The binder, an antibody Fv, covered a surface of ribonuclease P protein component 2 made of helices, a short strand and adjoining loops, where charged side chains lay among hydrophobic ones. All structures and outcomes described here were computed, and none was verified by experiment.

Target sequence: MMDKIKTLPSSYREKKRYIIFKIISDEPVSFEELVKAVWRSSINLLGILGVAKTNLRVFPELYDAKKKIFVVRCLPKDVELIRLSVALITEINKKSVCIYSLGVAGTLKSVKTKYYL

Starting binder: VH: EVQLQESGPSLVKPSQTLSLTCSVTGDSITLKFWSWIRKFPGNKLEYMGYISIGGTTFYHPSLKSRISITRDTSKNQYYLQLNSVTTEDTATYYCASSDDGVWGAGTTVTVSS VL: DIVLTQSPATLSVTPGDSVSLSCRASQSVYDYLHWYQQKSHESPRLLIKYASTLESGIPSRFSGSGSGTDFTLSINSVETEDFGMYFCQQRLGPLRTFGGGTKLEIK

Predicted structure:
Amino acid sequence: MMDKIKTLPSSYREKKRYIIFKIISDEPVSFEELVKAVWRSSINLLGILGVAKTNLRVFPELYDAKKKIFVVRCLPKDVELIRLSVALITEINKKSVCIYSLGVAGTLKSVKTKYYL
Amino acid sequence: EVQLQESGPSLVKPSQTLSLTCSVTGDSITLKFWSWIRKFPGNKLEYMGYISIGGTTFYHPSLKSRISITRDTSKNQYYLQLNSVTTEDTATYYCASSDDGVWGAGTTVTVSS
Amino acid sequence: DIVLTQSPATLSVTPGDSVSLSCRASQSVYDYLHWYQQKSHESPRLLIKYASTLESGIPSRFSGSGSGTDFTLSINSVETEDFGMYFCQQRLGPLRTFGGGTKLEIK
Repeated sequence: MMDKIKTLPSSYREKKRYIIFKIISDEPVSFEELVKAVWRSSINLLGILGVAKTNLRVFPELYDAKKKIFVVRCLPKDVELIRLSVALITEINKKSVCIYSLGVAGTLKSVKTKYYL
Repeated sequence: EVQLQESGPSLVKPSQTLSLTCSVTGDSITLKFWSWIRKFPGNKLEYMGYISIGGTTFYHPSLKSRISITRDTSKNQYYLQLNSVTTEDTATYYCASSDDGVWGAGTTVTVSS
Repeated sequence: DIVLTQSPATLSVTPGDSVSLSCRASQSVYDYLHWYQQKSHESPRLLIKYASTLESGIPSRFSGSGSGTDFTLSINSVETEDFGMYFCQQRLGPLRTFGGGTKLEIK
């Protein structure tokens, strides 16, 4: 049988994880400030090369300033390190914050369905 | 494939309200961000705002007092309402999916007496 | 507002030439920078997302590079269908802004 080109089984595809975080703060935090803080903390913890290997991304579309939630993508192996880097953020642009994880999902559709509707 | 189509008037008088409809096919509007963008004469693009998952809106600060973006999920449509228009609102208006980078064909609206 | 400055305003080339279009942001937008093409009488078409990721269906002669404040769209061996307007867009915050555009025209 000549195998036609197939999509790879899911075990071979690059898998991603999406960590949902909640921000507790008295003052509004802009997405720009948040992204800067997440990247800075992650680089401080992991180094520039370490962060690059995590496939780190923060989604502007999923920043909800009313619900005070945001989403960070990384590789499955890095979830706990990214949780730690975000938890270490206690101040953003002189505003006190507390940030903690609400959960982890394997797809953006699951994130949107569970946390944004 | 996601497709978007704008509809509404091509001519609006100053001080009136501009109302546009974006009809979306090929996907449900409930799980994505839906935008309005306009292109002025001279090719300047302005992001007007969006309606998010769950119905929360964002508006360009300069338009905040006179813009409204709403949706009707049963018709799979979302809407732009821009109050108190002037000739400076003459532009081609696009609806767009922020998630997919897909834009409608655009509709040109002229504001003149 | 994050201001995006595109240069040059107009770029005149012969098909087969390779070109680079510049987009500079007034502050870091990290990699939250998209590139669009708009031909006459057409809607904008997404070419590059997140500075360097080629959108599905876009020819491989297009590529994007850069991060932070300085971004480049490159077209290797321009084809006749590539003439038109090119816009960069930053998506760092909810107020998305566009560059003024670069017109790619036949020499």

Binder residues are marked VH or VL and numbered sequentially along each chain, and unmarked residues belong to the target. Each variant was made from, and compared with, the best design so far, called the reference.

Variant VH Ile53Leu was predicted to preserve affinity. In CDR-H2, isoleucine had packed against Lys112, Tyr116 and Leu117. Leucine, equally hydrophobic but differently branched, kept the first two, so the Leu117 contact appeared dispensable. The starting design remained the reference.

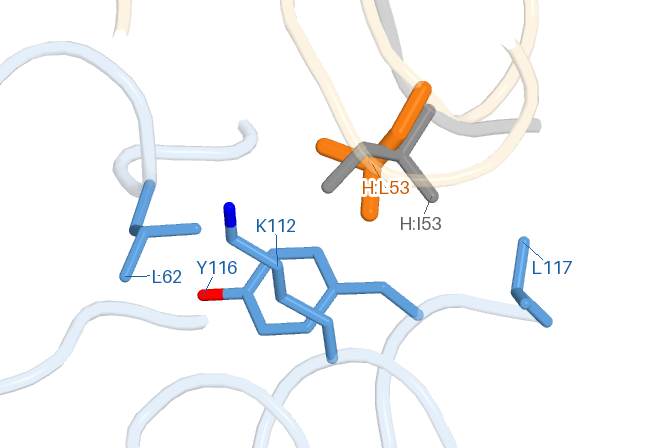
VH Ile53Leu near Lys112, Tyr116 and Leu117, with the old side chain gray, the new one orange and target residues blue. Only one of the repeated predictions is pictured each time, with dashes for its possible hydrogen bonds; the discussion ignores those that don't recur across predictions.

With VH Thr30Val + VL Asp31Asn + VL Gly93Pro introduced, modelled binding weakened greatly. VH position 30, in CDR-H1, only grazed Leu117 before and after. The CDR-L3 proline gained packing on Phe31 and Pro60, while neighboring VL Leu92 lost Glu32. In CDR-L1, neutral asparagine gave up the aspartate's salt bridge to Arg57, a plausible cost that was not isolated here.

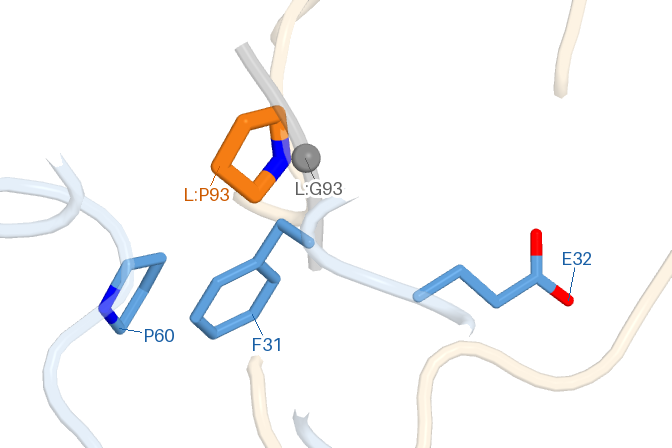
VL Gly93Pro near Phe31, Glu32 and Pro60.

The VH Ser28Val + VH Ile53Phe + VH Asp99Pro change seemed to hurt badly in the model. No reliable pose emerged, so new contacts could not be read. VH Ser28, in CDR-H1, had made no steady contact. Proline could not replace the salt bridge from CDR-H3 to Lys112, and phenylalanine added bulk to CDR-H2, but the blame could not be divided.

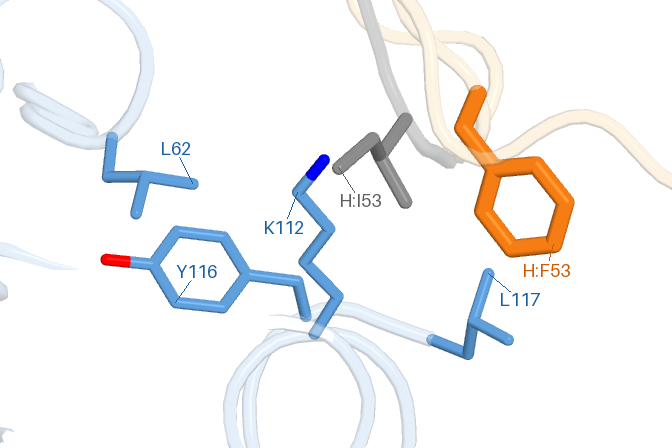
VH Ile53Phe laid onto the earlier pose, near Lys112, Tyr116 and Leu117.

In brief, the prediction for VH Leu31Arg was much worse. This CDR-H1 leucine had packed on Lys109 and Leu117 and made a backbone hydrogen bond to Lys112. The variant had no dependable pose, perhaps because arginine brought positive charge toward those lysines.

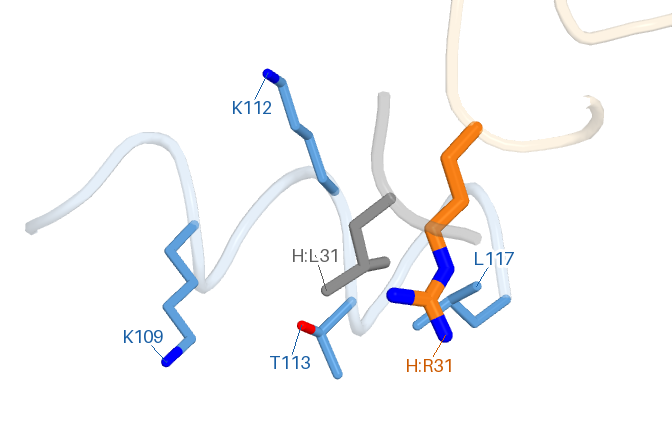
VH Leu31Arg near Lys109, Lys112 and Leu117.

The variant VH Ile53Val + VL Asp31Tyr + VL Arg96Gln was classified by prediction as strongly affinity-reducing. Its placement on the target was uncertain. The mutations shortened a packing side chain, removed the acid facing Arg57 and neutralized a CDR-L3 arginine that had brushed Glu61. Any of these could have contributed.

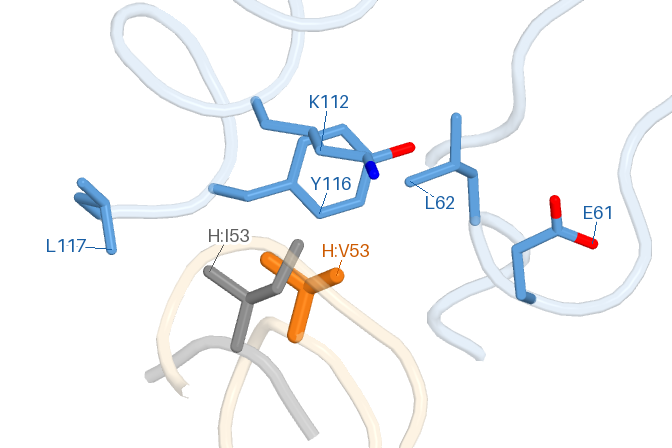
VH Ile53Val near Lys112, Tyr116 and Leu117.

Computationally, the binder carrying VH Leu31Val bound less well than the reference. Valine lost the packing on Lys109 and Leu117 and the backbone hydrogen bond, keeping only a faint touch on Lys112. Since it was still nonpolar, the position probably needed leucine's reach and shape as well.

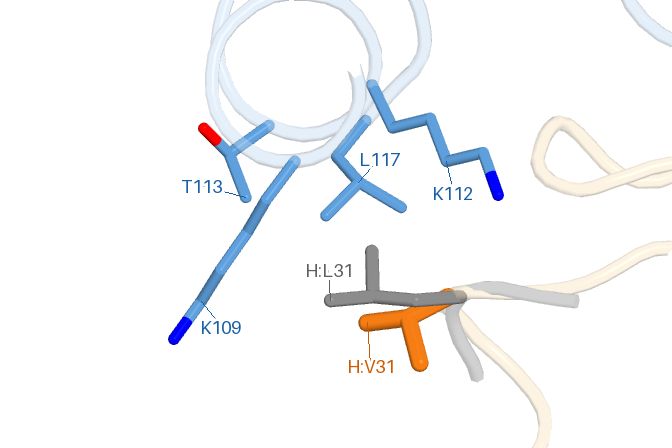
VH Leu31Val near Lys109, Lys112 and Leu117.

Variant VL Asp31Glu was annotated as affinity-enhancing in the model. Both acids formed a salt bridge with Arg57, on the target's strand. Glutamate's extra methylene may have let the charges meet with less strain. This variant became the reference.

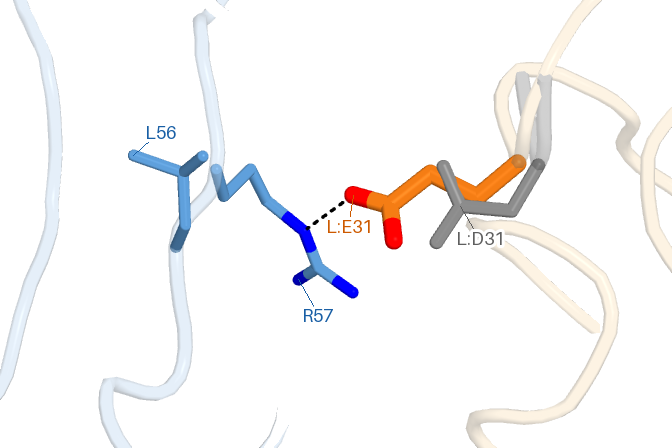
VL Asp31Glu near Leu56 and Arg57.

When VL Glu31Ile was introduced, predicted binding fell sharply. Isoleucine hardly reached Arg57, and adjacent VL Tyr32 lost its packing on Phe31. This single mutation supported the need for an acid here, which might also explain part of the earlier losses with asparagine and tyrosine.

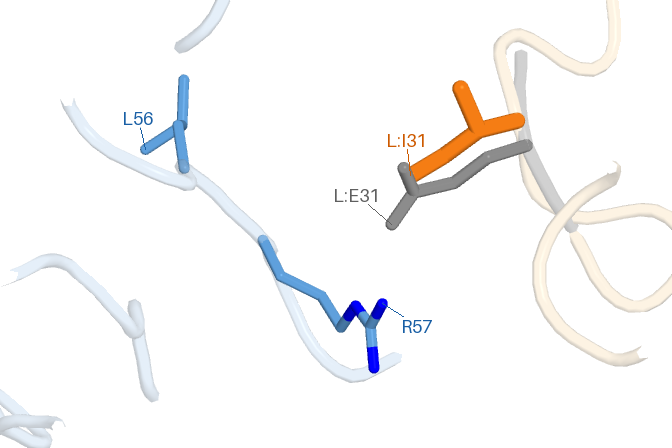
VL Glu31Ile near Leu56 and Arg57.

The VL Leu92Phe change seemed to do little to computed binding. In CDR-L3, the larger ring kept Glu32 and exchanged Phe31 for Val35. Elsewhere, VL Gln27 lost its hydrogen bond to Glu32, and VH Asp99 came near the like-charged Glu61. Gains and losses may have cancelled, and leucine was retained.

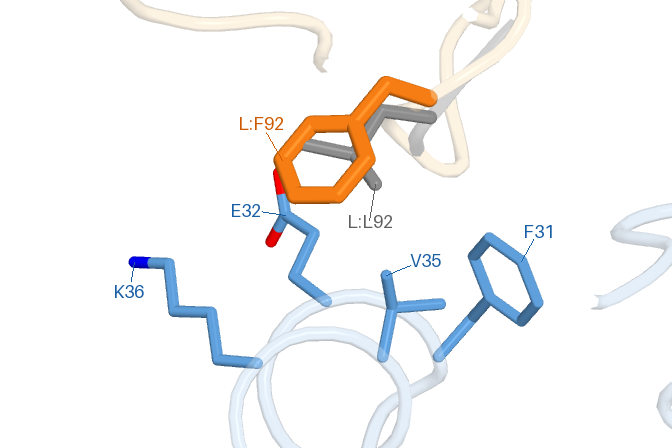
VL Leu92Phe near Phe31, Glu32 and Val35.

In a word, VL Gln27Asn was predicted to be neutral. The shorter CDR-L1 amide no longer hydrogen-bonded to Glu32. That bond was apparently worth little, as is common where water can substitute. The reference kept glutamine.

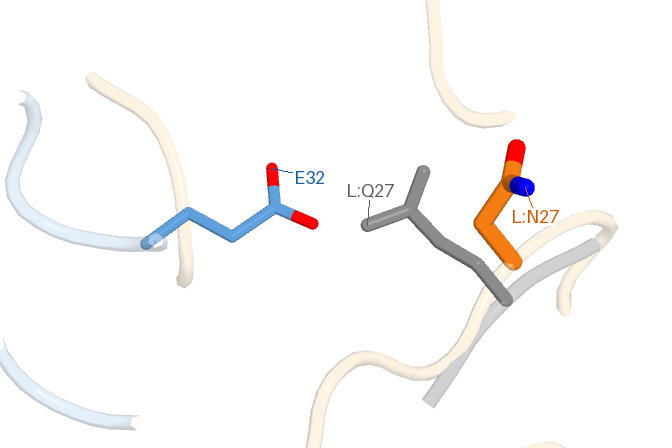
VL Gln27Asn near Glu32.

For VH Thr30Asp + VH Ile53Thr + VL Tyr32Leu, the computed classification was strongly affinity-reducing. No trustworthy pose was obtained. In CDR-L1, VL Tyr32 had packed on Phe31, Val35 and Pro60 and hydrogen-bonded to the Val58 backbone. Leucine lacked both its ring and its hydroxyl, making it a likely cause, although the more polar VH side chains could also have mattered.

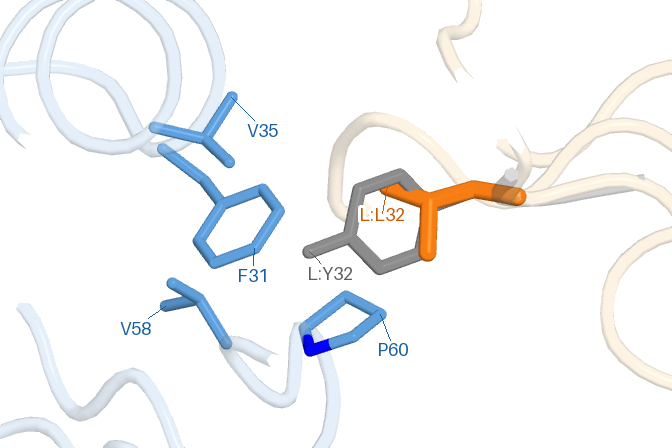
VL Tyr32Leu laid onto the earlier pose, near Phe31, Val35, Val58 and Pro60.

Computationally, VH Phe33Gln bound favorably compared with the reference. This CDR-H1 position packed on Glu61 before and after, and VH Asp99 now packed there too. A flexible polar amide may have suited the carboxylate better than a nonpolar ring did, though no new hydrogen bond appeared. The mutation was carried forward.

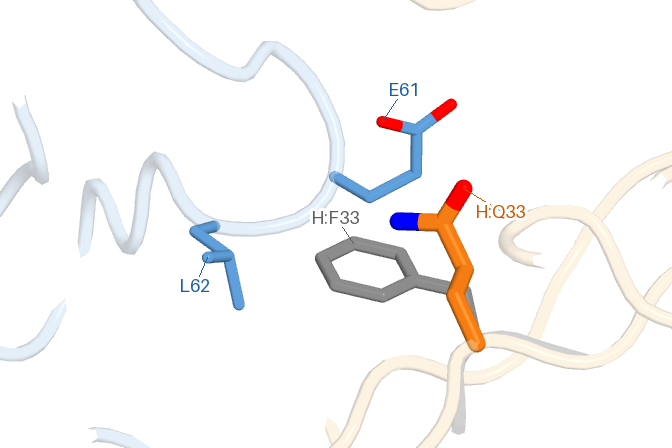
VH Phe33Gln near Glu61 and Leu62.

Variant VH Asp99Phe was predicted to lower affinity. Phenylalanine packed on Glu61, Leu62 and Lys112 but could not keep the salt bridge to that lysine. Broader packing apparently did not make up for the lost charge pair.

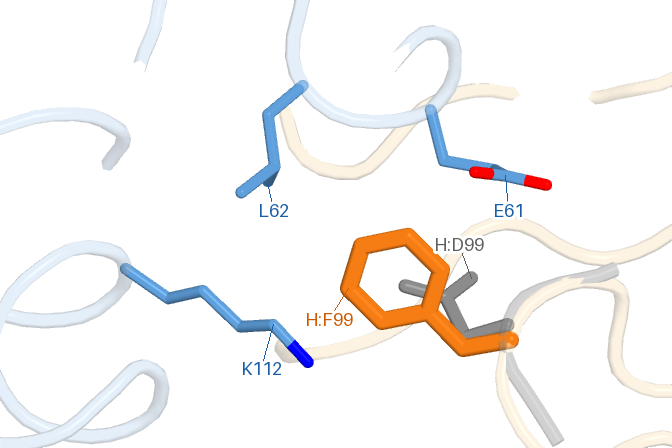
VH Asp99Phe near Glu61, Leu62 and Lys112.

With VL Leu54His introduced, expected binding stayed about the same. Neither side chain at this CDR-L2 position contacted the target steadily. Neighboring VL Thr53 gained a hydrogen bond to Arg57 without evident benefit, and the mutation was not kept.

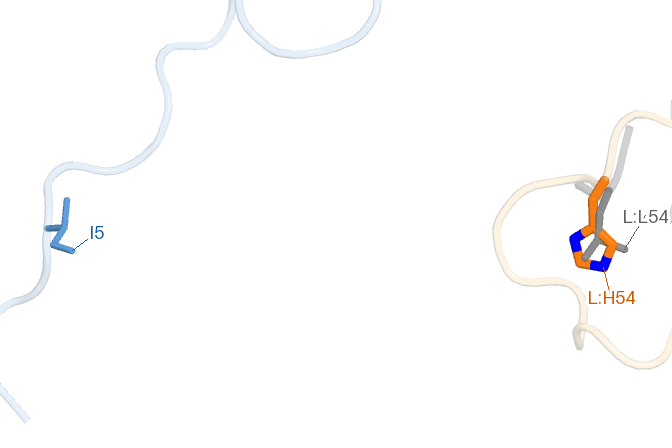
VL Leu54His shown with Ile5.

The VH Ile53Val change, now made alone, seemed to leave predicted affinity nearly unchanged. Valine kept Tyr116 and lost Lys112, while VH Leu31 picked up packing on Lys109. Although the background differed, this suggested that the VL mutations had driven the loss in the earlier combination containing this valine. Isoleucine stayed.

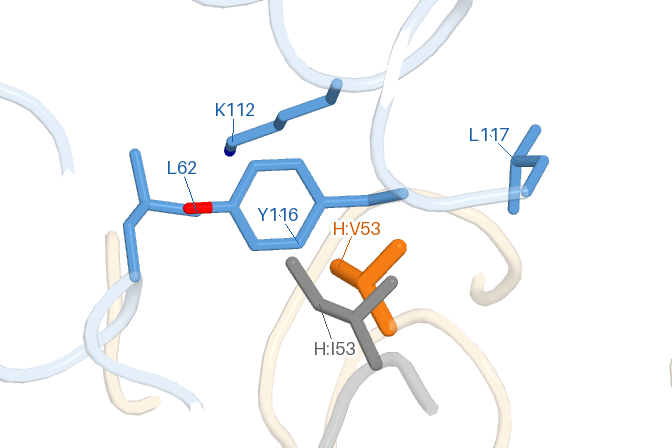
VH Ile53Val near Lys112 and Tyr116.

Summed up in a word, the prediction for VH Gly54Ser + VL Ser52Thr + VL Gly93Thr was better. In CDR-H2, serine made a hydrogen bond to Asp64, in a target loop, where glycine had made no steady contact. VL Thr52, in CDR-L2, stayed off the target, and VL Thr93 just brushed Glu32. The new bond was an attractive explanation, but no mutation was tested alone. All three entered the reference.

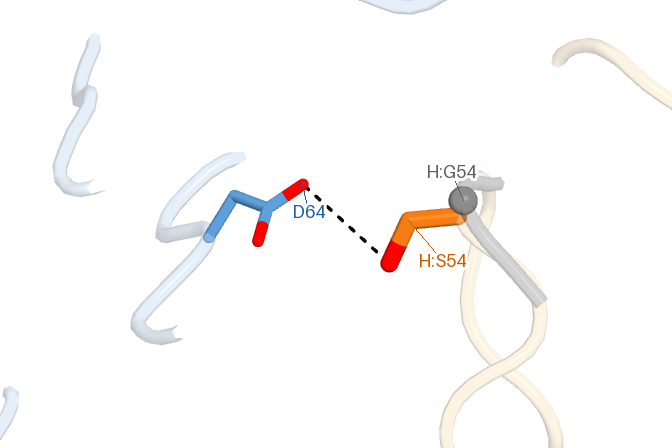
VH Gly54Ser near Asp64.

The VL Tyr32Trp variant was classified in the model as strongly affinity-reducing. Like tyrosine, tryptophan packed on Phe31, Val35, Val58 and Pro60 and hydrogen-bonded to the Val58 backbone. The contacts therefore did not explain the loss, though the larger ring might have fitted with strain.

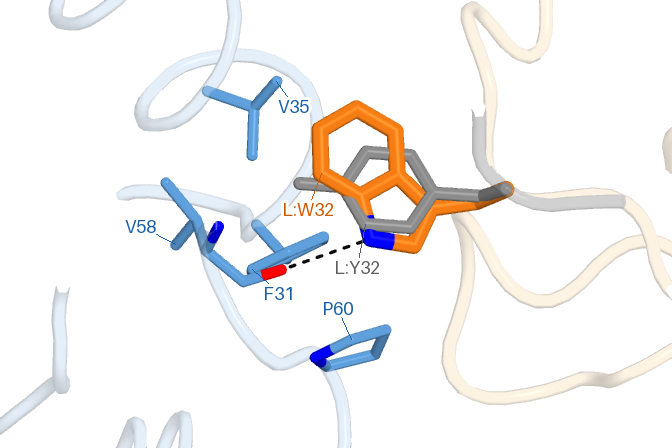
VL Tyr32Trp near Phe31, Val35, Val58 and Pro60.

Computationally, VH Asp99Lys + VL Tyr30Gln + VL Tyr50Phe bound far less well than the reference. Lysine replaced the salt bridge to Lys112 with a close pair of positive charges. In CDR-L1, glutamine only skimmed Glu32, Val35 and Lys36, whereas tyrosine had packed on the last two, and VL Gln27 lost its hydrogen bond. The CDR-L2 phenylalanine kept Arg57 and added Phe59. Repulsion and lost packing were both plausible causes and could not be separated.

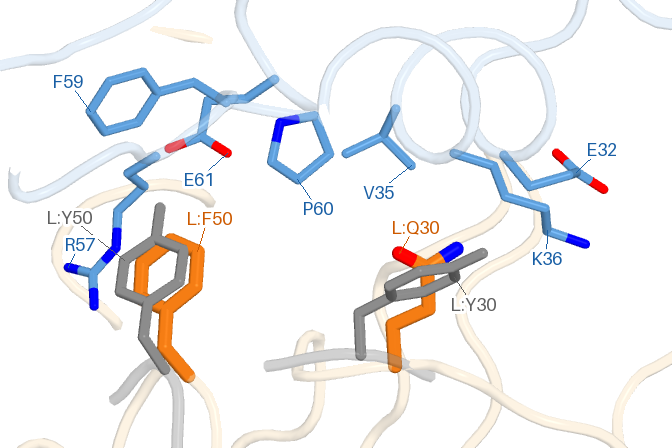
VL Tyr50Phe and VL Tyr30Gln near Glu32, Val35, Lys36, Arg57 and Phe59.

The best design overall carried VH Phe33Gln + VH Gly54Ser + VL Asp31Glu + VL Ser52Thr + VL Gly93Thr. It was predicted to bind far better than the starting design, with a confidently modelled interface.

Final binder: VH: EVQLQESGPSLVKPSQTLSLTCSVTGDSITLKQWSWIRKFPGNKLEYMGYISISGTTFYHPSLKSRISITRDTSKNQYYLQLNSVTTEDTATYYCASSDDGVWGAGTTVTVSS VL: DIVLTQSPATLSVTPGDSVSLSCRASQSVYEYLHWYQQKSHESPRLLIKYATTLESGIPSRFSGSGSGTDFTLSINSVETEDFGMYFCQQRLTPLRTFGGGTKLEIK

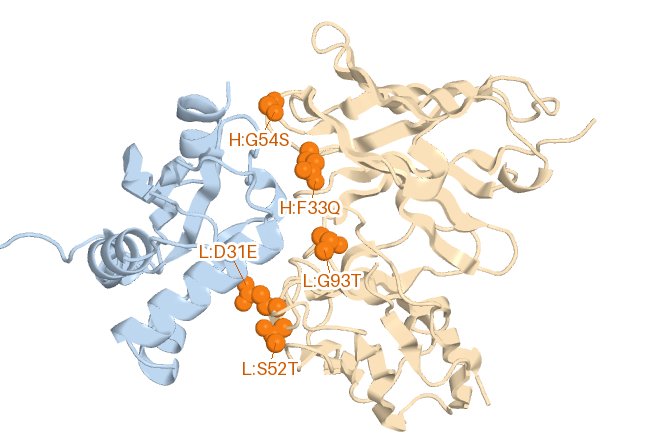
The whole final complex, with the target pale blue, the binder pale orange and side chains that differ from the start as orange spheres.

The predictions favored acids opposite the target's basic residues: glutamate at VL 31 for Arg57 and aspartate at VH 99 for Lys112. They also favored tyrosine at VL 32, against Phe31, Val35, Val58 and Pro60, and leucine at VH 31, against Lys112 and Leu117. Glutamine was preferred to phenylalanine at VH 33, beside Glu61. Serine at VH 54, facing Asp64, and tyrosine at VL 30, on Val35 and Lys36, had support only from combined mutations. The salt bridge from VL Arg91 to Glu61 was present in both the starting and final designs but was never tested.

VH 53 tolerated isoleucine, leucine or valine against Tyr116, VL 92 accepted leucine or phenylalanine, and the VL 27 hydrogen bond was dispensable. The predictions argued against removing either acid, bringing positive charge toward Lys109 and Lys112, shortening VH Leu31 or enlarging VL Tyr32.